Side-chain preferences of an antibody Fv against the ribonuclease VapC

The surface of the bacterial ribonuclease VapC covered by this antibody Fv was largely helical. It joined a stretch near the amino terminus, where a short loop presented arginine, phenylalanine and proline, to a later helical stretch in which tryptophan and leucines lay among several arginines. All structures and effects on binding described here were computed, and experiments would be needed to confirm them.

Target sequence: MTFLLDTNVISEGFRRFPDHNVIDWLDEVPEESTFISAVTVGEVRKGIEKLPLGRRRRNLEVWLVESLVPRFEGRILAVDAAVADLWGRTLAACQANGRPVDPIDTQIGATALCYELTLATRNLADFAPMGVELFNPWGVEA

Starting design: VH: QITLKESGPTLVKPTQTLTLTCTFSGFPLDRWGDQISWIRQPPGKALEWLALINFLSFTYNNPSLKSRLTVTKDTSKNQVVLTMTNMDPVDTATYYCARGPPGMGASYWGQGTLVTVSS VL: DIQMTQSPSSLSTSVGDRVTITCRASQGISKYVAWYQQKPGKAPKLLIYEASILQSGVASRFSGSGSGTDFTFTISSLQPEDVATYFCQQLYSDSHTFGQGTKLEIK

Computed backbone of the complex, before any changes:
């Protein structure tokens, strides 16, 4: 089984007390079976830019550039024309059904659909209208 | 199989700098959520937490030892290095490295290395 | 800095007895306590984390409880192989303080 990791899964490692289920799952899943969207790189950078200048911000900037991006080299999926086409179709279909979805989340969902990946995320409800296969590594309320 | 092993000098003189290396096998150092801790134990006494480095390379040091402690990691060698300056006979202890997720304690420990500080 | 006061410092009891060891934190630490067993010449072994969750592979006679400042570690029926020193550790603050330990012996 292959996974697209949503930003909240990546960000769990930054938390003071990360959820044990998520950490155990990340330790168990083969890393080569995990992917991230290029959008996730942007969301991580955005979160870093919101931090005040200081040691934590500098450490996260170094980690993003020297650890996260190289770690997923070959497994960072771009929003190319095929993904963008599916994104537009998915967004319009959700809106037409009275189920508005966030355009950033829809790019991540469309990436998972396009590459036939299971989306690992905490936010099952946000992606449910898109018809993407979902997995919640938190296991809460599954 | 996950293993940790401490290496470095077993005898140092007062005022010298101690450098200890923790070498890992069976998992990569940049595994999600990992924290690598250094803990020491004087002979017959309690465990004392010294420092940690997490997978983001953030470090936290025991405030009673302040700037005497530096922890670094080298992911290419699967190593974490503790440096402790200005050693004193009271720093004589067995030094352990240990691994575990934040908030949950350490499930993997090295065997420990005794460091004696004397003239 | 958070102090962990562990009691008793030593305990001598019989096989089959119930053993209780306590730790008190100098301030609230939620559930973030671990308990370790250490035998002479060996590294500590994690038994319990998050105050009450048993580590995989640890016997069910070991248990933990508490939250906030007061924590209890229990061996329901002492076995000969349980002779060891036991430590609590808080993992709430940036400095992960240990208790001073409890040496457990069999009469």
């Amino acid at each position: 089984m292959t996974f697209l990791l949503d930003t909240n899964v990546i960000s769990e490692g930054f938390r003071r007390f990360p959820d044990h289920n998520v950490i155990d799952w990340l330790d168990e899943v083969p890393e080569e079976s995990t992917f991230i969207s290029a959008v996730t790189v942007g969301e991580v950078r955005k979160g870093i830019e919101k931090l005040p200048l200081g040691r934590r911000r500098r450490n996260l900037e170094v980690w993003l550039v020297e650890s996260l991006v190289p770690r997923f080299e070959g497994r960072i999926l771009a929003v190319d024309a095929a993904v963008a086409d599916l994104w537009g179709r998915t967004l319009a279909a959700c809106q037409a059904n009275g189920r508005p979805v966030d355009p950033i989340d829809t790019q991540i969902g469309a990436t998972a659909l396009c590459y036939e990946l299971t989306l690992a995320t905490r936010n099952l409800a946000d992606f449910a209208p898109m018809g993407v296969e979902l997995f919640n590594p938190w296991g809460v309320e599954a | 199989q996950i293993t940790l092993k401490e290496s470095g000098p077993t005898l140092v003189k007062p005022t010298q700098t101690l450098t200890l290396t923790c070498t890992f096998s069976g998992f990569p150092l940049d595994r999600w959520g990992d924290q690598i801790s250094w803990i020491r134990q004087p002979p017959g006494k309690a465990l004392e937490w010294l420092a940690l480095i997490n997978f983001l390379s953030f470090t936290y040091n025991n405030p009673s030892l302040k700037s005497r402690l530096t922890v670094t990691k080298d992911t290419s060698k699967n190593q974490v290095v503790l440096t402790m300056t200005n050693m004193d006979p009271v720093d004589t202890a067995t030094y352990y490295c240990a691994r575990g997720p934040p908030g949950m304690g350490a499930s993997y420990w090295g065997q420990g290395t005794l460091v004696t500080v004397s003239s | 800095d958070i102090q962990m006061t562990q009691s008793p410092s030593s305990l001598s009891t019989s096989v089959g007895d119930r053993v209780t060891i306590t730790c008190r934190a100098s301030q609230g630490i939620s559930k973030y306590v671990a308990w370790y067993q250490q035998k002479p010449g060996k590294a500590p072994k994690l038994l319990i984390y998050e105050a009450s969750i048993l580590q995989s592979g640890v016997a069910s006679r070991f248990s933990g409880s508490g939250s906030g400042t007061d924590f209890t570690f229990t061996i329901s029926s002492l076995q000969p192989e349980d002779v060891a020193t036991y430590f609590c550790q808080q993992l709430y603050s940036d400095s992960h303080t240990f208790g001073q330990g409890t040496k457990l012996e069999i009469k």

Residues are numbered sequentially along each chain, not by an antibody scheme. In the starting model, heavy-chain CDR-H1 placed W32 against target I10, L26, W63, L68, R71 and F72. CDR-H2 met the surface around target L60 and W63, while CDR-H3 and the light chain covered the target loop at R16 to P18 and the helix after it. Each round was compared with the working design, the best up to that point, and mutations were carried forward only where stated.

(1) Heavy-chain P102L was combined with light-chain Y92W. The proline, in CDR-H3, had rested on target P18, and the tyrosine, in CDR-L3, had lain against target F17 and made a backbone hydrogen bond to R16. The pair was expected to hurt binding. The variant could not be placed reliably on the target, so its contacts were unknown. Larger side chains may have crowded the target loop, but neither mutation could be blamed individually.

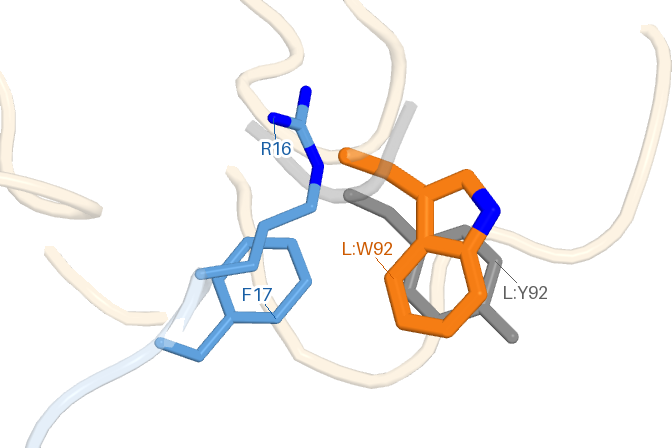
Light-chain Y92W, with the old side chain in gray, the new one in orange and target R16 and F17 in blue. Throughout, dashed lines are the polar contacts of just the one model drawn; the text follows the consensus of the predictions, so the two can differ.

(2) Heavy-chain L56V/P102D shortened a CDR-H2 leucine that had touched target F14, L60 and W63, and replaced the proline lying on target P18. These mutations, too, were expected to hurt. No dependable model of the complex emerged. Valine may have fallen short of the hydrophobic patch, or aspartate may have been costly to desolvate against a nonpolar ring.

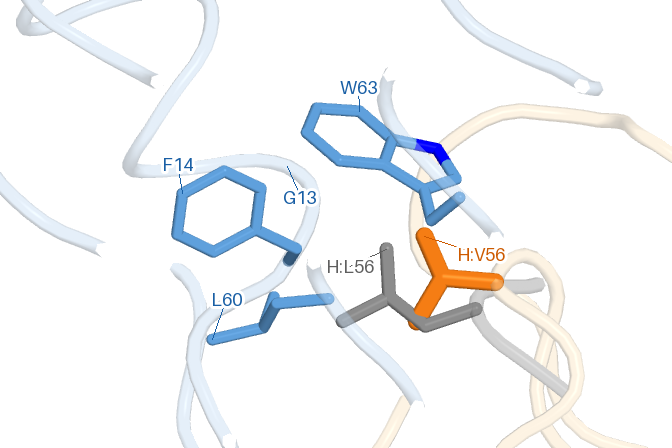
Heavy-chain L56V beside target G13, F14, L60 and W63.

(3) Heavy-chain M104T and light-chain Y32V changed a CDR-H3 methionine in contact with target H20 and a CDR-L1 tyrosine in contact with target F17. Together they were expected to hurt severely. The position of the Fv became uncertain. Both replacements were shorter and branched close to the backbone, which could have left gaps, although their separate costs were unresolved.

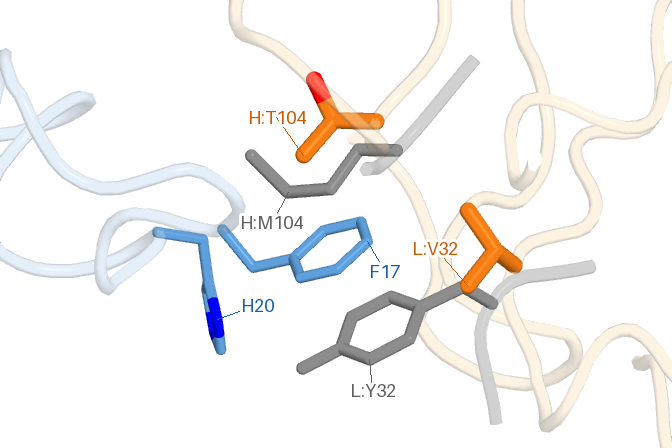
Heavy-chain M104T and light-chain Y32V with target F17 and H20.

(4) Light-chain Y32M altered only the tyrosine beside target F17. This single mutation was expected to hurt binding greatly. Without a trustworthy bound structure, no particular contact could account for the loss. A flexible methionine may have steadied the target loop poorly in this design, but that did not establish a need for tyrosine itself.

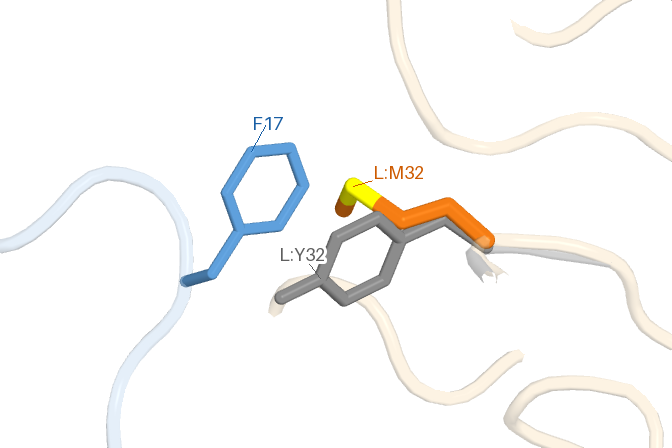
Light-chain Y32M near target F17, with the variant superimposed on the earlier design's pose.

(5) Heavy-chain R31E/G103M reversed the charge of a CDR-H1 residue that had formed a salt bridge with target D27, and added a side chain to a CDR-H3 glycine that had only grazed target F17. The combination was expected to hurt considerably, and its binding geometry could not be settled. Repulsion between the glutamate and target D27 was one plausible cause, and a lack of room for the methionine was another.

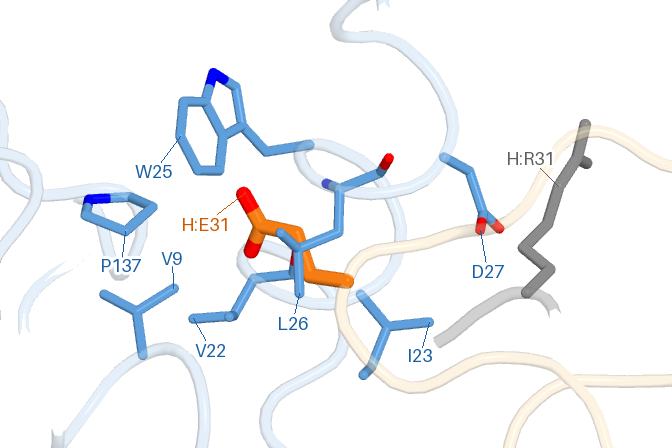
Heavy-chain R31E, overlaid on the earlier design's pose, among target residues including I23, W25, L26 and D27.

(6) Light-chain Y92G removed the side chain of the residue that had leaned on target F17 and shared a backbone hydrogen bond with target R16. Its removal was expected to hurt. The modelled complex was too uncertain to interpret. Glycine offers no ring for packing and loosens the backbone, so both interactions may have suffered.

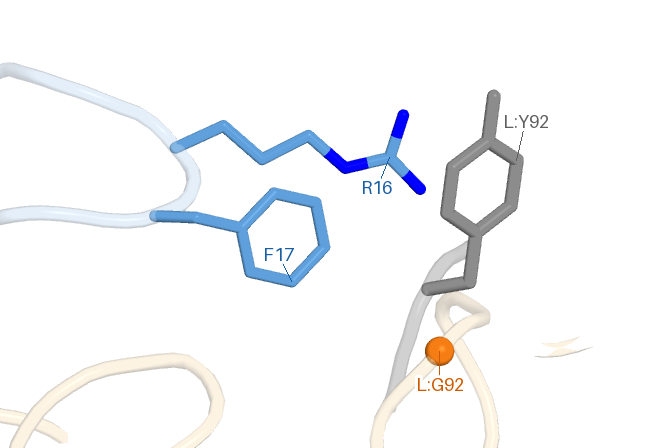
Light-chain Y92G with target R16 and F17.

(7) Heavy-chain G33N/R99N introduced asparagines at two positions with only marginal contacts, to target I23 from CDR-H1 and to target D27 from CDR-H3. The change was expected neither to help nor to hurt. Heavy-chain N33 packed against target I23 and D27 and hydrogen bonded to D24 and D27, whereas heavy-chain N99 made no persistent contact. Heavy-chain W32 traded target L68 and F72 for G13, I23 and D27, and heavy-chain F55 left target W63. The new polar bonds may have been offset by this disturbed packing.

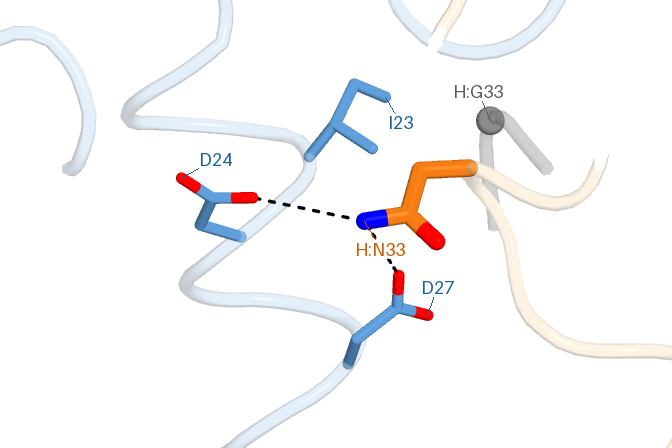
Heavy-chain G33N alongside target I23, D24 and D27.

(8) Heavy-chain L56F put an aromatic ring where leucine had met target F14, L60 and W63. It was expected to make little difference. Phenylalanine kept those partners and reached target G13, but heavy-chain F55 lost its own contact with that glycine. The ring apparently took over its neighbour's surface for little net gain.

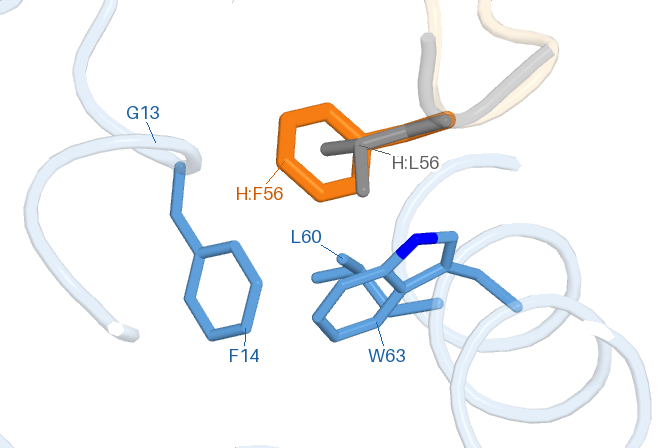
Heavy-chain L56F with target G13, F14, L60 and W63.

(9) Heavy-chain P101V replaced a CDR-H3 proline that had sat against target I23. The mutation was expected to help, and the variant became the working design. Valine retained the same partner, so the local contacts did not explain the gain. Elsewhere, heavy-chain D30 moved from target R71 to S67, heavy-chain R31 hydrogen bonded to the backbone of target L26, and some packing on target F14 and L68 was lost. Releasing the proline's constraint may have let the loops settle more favorably.

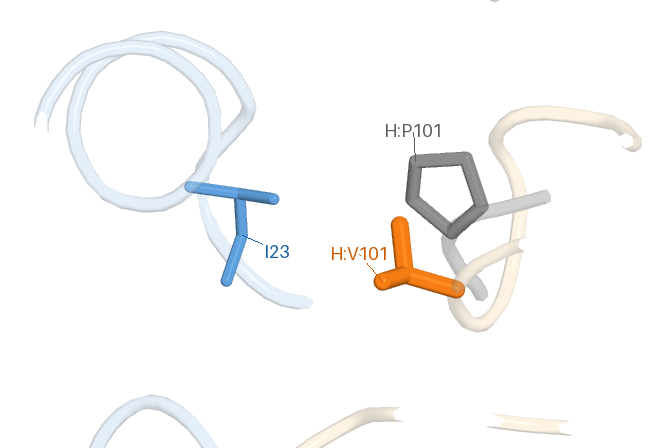
Heavy-chain P101V next to target I23.

(10) Heavy-chain R99L was paired with light-chain Y49F. In the working design the arginine formed a salt bridge with target D27, and the framework tyrosine lay on target H20 while hydrogen bonding to D24. Making both changes was expected to hurt. Leucine found no lasting partner, and phenylalanine kept the histidine contact but lacked the hydroxyl for the hydrogen bond. Heavy-chain D30 also slipped from target S67 back to R71. Lost polar bonds to the target aspartates were a likely cause, with each mutation's share unknown.

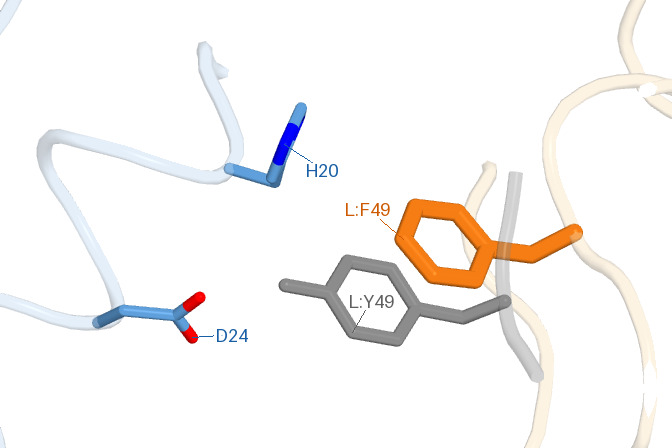
Light-chain Y49F with target H20 and D24.

(11) Light-chain Y32F/L91H took the hydroxyl from the tyrosine on target F17 and replaced a CDR-L3 leucine that had just brushed the same ring. The pair was expected to hurt badly. Both positions kept their previous contacts, which left the size of the loss largely unexplained, although heavy-chain R31 drew away from target L26 and R71. A polar histidine might have disturbed packing within the Fv, but it was not tested alone.

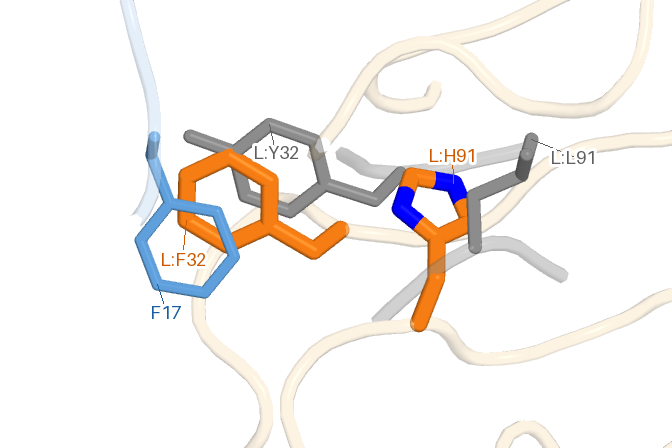
Light-chain Y32F/L91H around target F17.

(12) Heavy-chain G33A/V101N added a methyl group to a glycine now in glancing contact with target G13, and made the residue on target I23 polar. This combination was expected to help and was carried forward. Alanine packed against target G13, while asparagine stayed on target I23 and hydrogen bonded to D27. Heavy-chain R31 gained bonds to target V29, E31 and R71, and heavy-chain D30 left target S67. The benefit could have come from a better filled gap, the new polar bonds, or both.

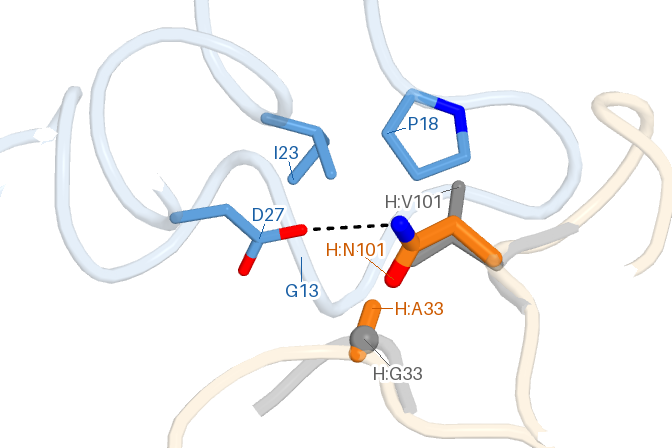
Heavy-chain G33A/V101N with target G13, P18, I23 and D27.

(13) Heavy-chain R31M replaced an arginine that had formed a salt bridge with target E31 and backbone hydrogen bonds with target V29 and R71, while lying against the like-charged R71. Methionine was expected to help, and it entered the working design. It packed against target S67, L68 and R71 and made a backbone hydrogen bond to W63, and heavy-chain D30 regained target S67. A long, neutral side chain probably suited this helix because it supplied packing without charge repulsion, outweighing the lost salt bridge.

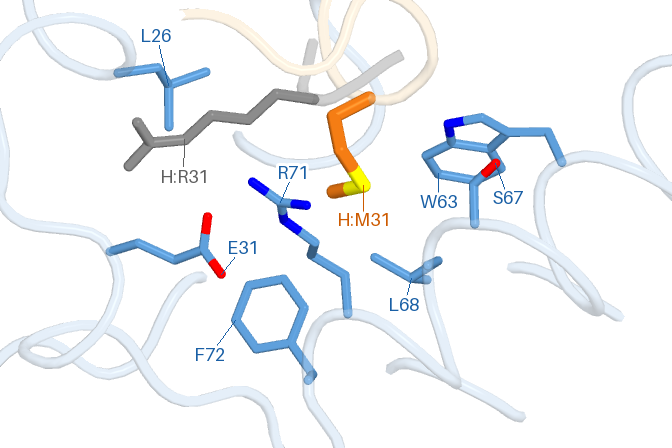
Heavy-chain R31M among target L26, E31, W63, S67, L68, R71 and F72.

(14) Heavy-chain Q35E/F58E placed glutamates at a CDR-H1 position with no regular target contact and at a CDR-H2 position whose ring had lain along target R55, R56 and N59. Binding was expected to stay about the same. Heavy-chain E58 formed a salt bridge with target R56, and heavy-chain E35 remained unengaged. The charge pair may only have compensated for the loss of the ring and of backbone hydrogen bonds to target N59, W63 and S67.

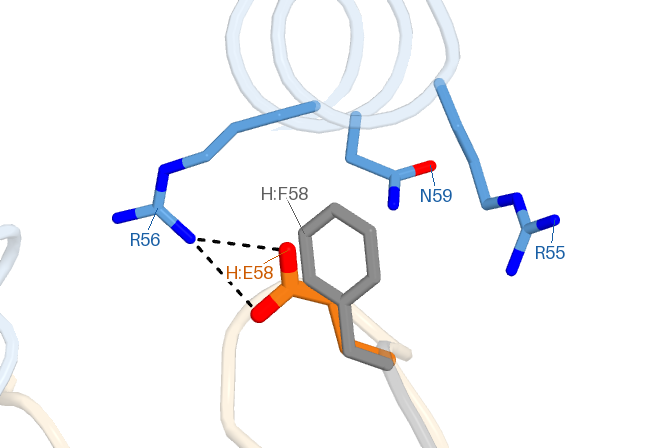
Heavy-chain F58E beside target R55, R56 and N59.

(15) Light-chain Y32V, now made alone, again shortened the residue on target F17. It was expected to leave binding essentially unchanged and was not retained. Valine still reached the phenylalanine, and heavy-chain D30 gained a salt bridge with target R71. The tyrosine ring therefore seemed dispensable here. The loss in round 3 may have come from heavy-chain M104T, or the intervening heavy-chain mutations may have made this site more tolerant.

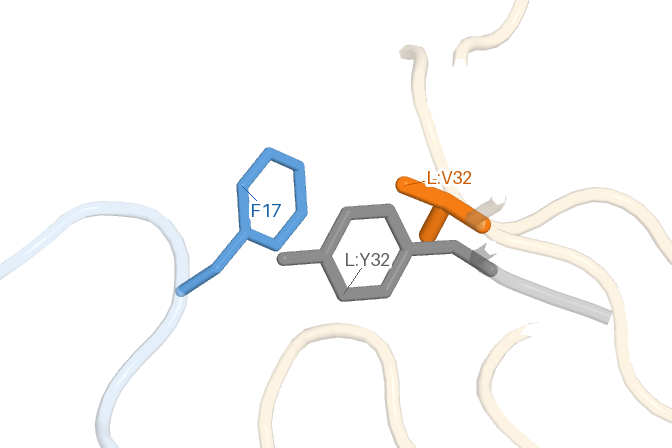
Light-chain Y32V next to target F17.

(16) Heavy-chain P102F exchanged the proline on target P18 for a large aromatic residue. The exchange was expected to hurt. Phenylalanine lay against target R16 instead, and CDR-H1 lost backbone hydrogen bonds to target W63 and S67 despite gaining some packing. The compact, rigid proline probably fitted the target loop better, a reading consistent with rounds 1 and 2.

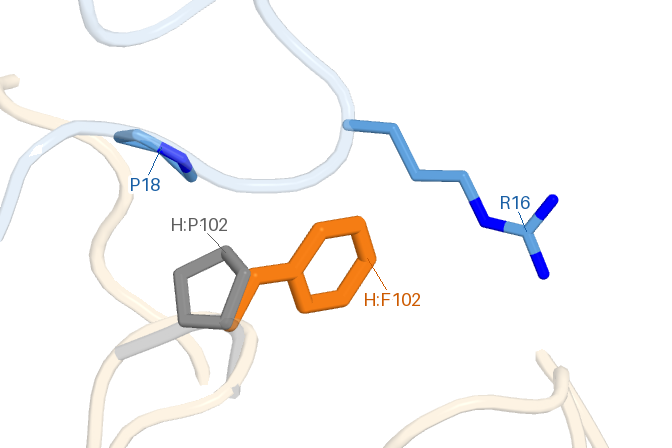
Heavy-chain P102F with target R16 and P18.

(17) Heavy-chain F58D/N101V put a short acid in place of the ring on target R55, R56 and N59, and restored valine where asparagine touched target I23 but no longer bonded to D27. The two mutations were expected to help and were kept. Aspartate formed a salt bridge with target R55 and a hydrogen bond to N59, while valine spread across target P18, H20 and I23. Heavy-chain D30 also paired with target R71, giving up some contact with S67. Matched charges and broader nonpolar packing may both have contributed, but their effects were not separated.

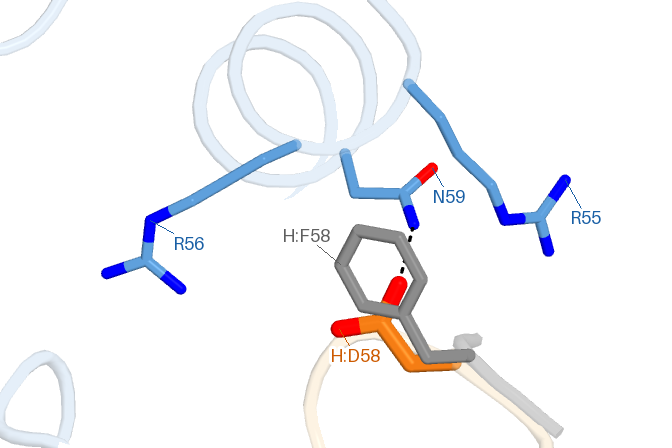
Heavy-chain F58D beside target R55, R56 and N59.

The design from round 17 was the best overall and was predicted to bind far better than the start. It differed by heavy-chain R31M/G33A/F58D/P101V, with the light chain unchanged.

Final design: VH: QITLKESGPTLVKPTQTLTLTCTFSGFPLDMWADQISWIRQPPGKALEWLALINFLSDTYNNPSLKSRLTVTKDTSKNQVVLTMTNMDPVDTATYYCARGVPGMGASYWGQGTLVTVSS VL: DIQMTQSPSSLSTSVGDRVTITCRASQGISKYVAWYQQKPGKAPKLLIYEASILQSGVASRFSGSGSGTDFTFTISSLQPEDVATYFCQQLYSDSHTFGQGTKLEIK

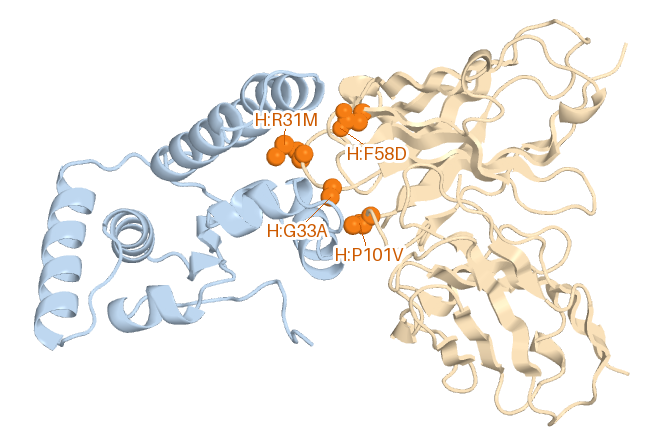
The final complex, with VapC in pale blue, the Fv in pale orange and the side chains that differ from the start as orange spheres.

The predictions favored a hydrophobic centre with charges matched to the target around it. On the heavy chain, W32, F55 and L56 covered the nonpolar helical surface, although W32 and F55 were never varied and position 56 also accepted phenylalanine. The clearest heavy-chain preferences, each isolated by a single mutation, were neutral methionine over arginine at 31, valine over proline at 101, and proline over phenylalanine at 102. A small alanine at heavy-chain 33 and an aspartate at heavy-chain 58, facing target R55, were favored only as parts of paired changes. Paired changes likewise supported keeping heavy-chain R99 opposite target D24 and D27, and heavy-chain M104 and light-chain Y49 against target H20.

At target F17, the predictions favored tyrosine at light-chain 92 and tyrosine at light-chain 32, where valine also served in a later design. They argued against glycine at light-chain 92, methionine at light-chain 32 and replacement of heavy-chain P102, and less directly against light-chain L91H and heavy-chain R31E or G103M. New hydrogen bonds and salt bridges did not by themselves ensure better predicted binding, since they could come at the cost of existing packing.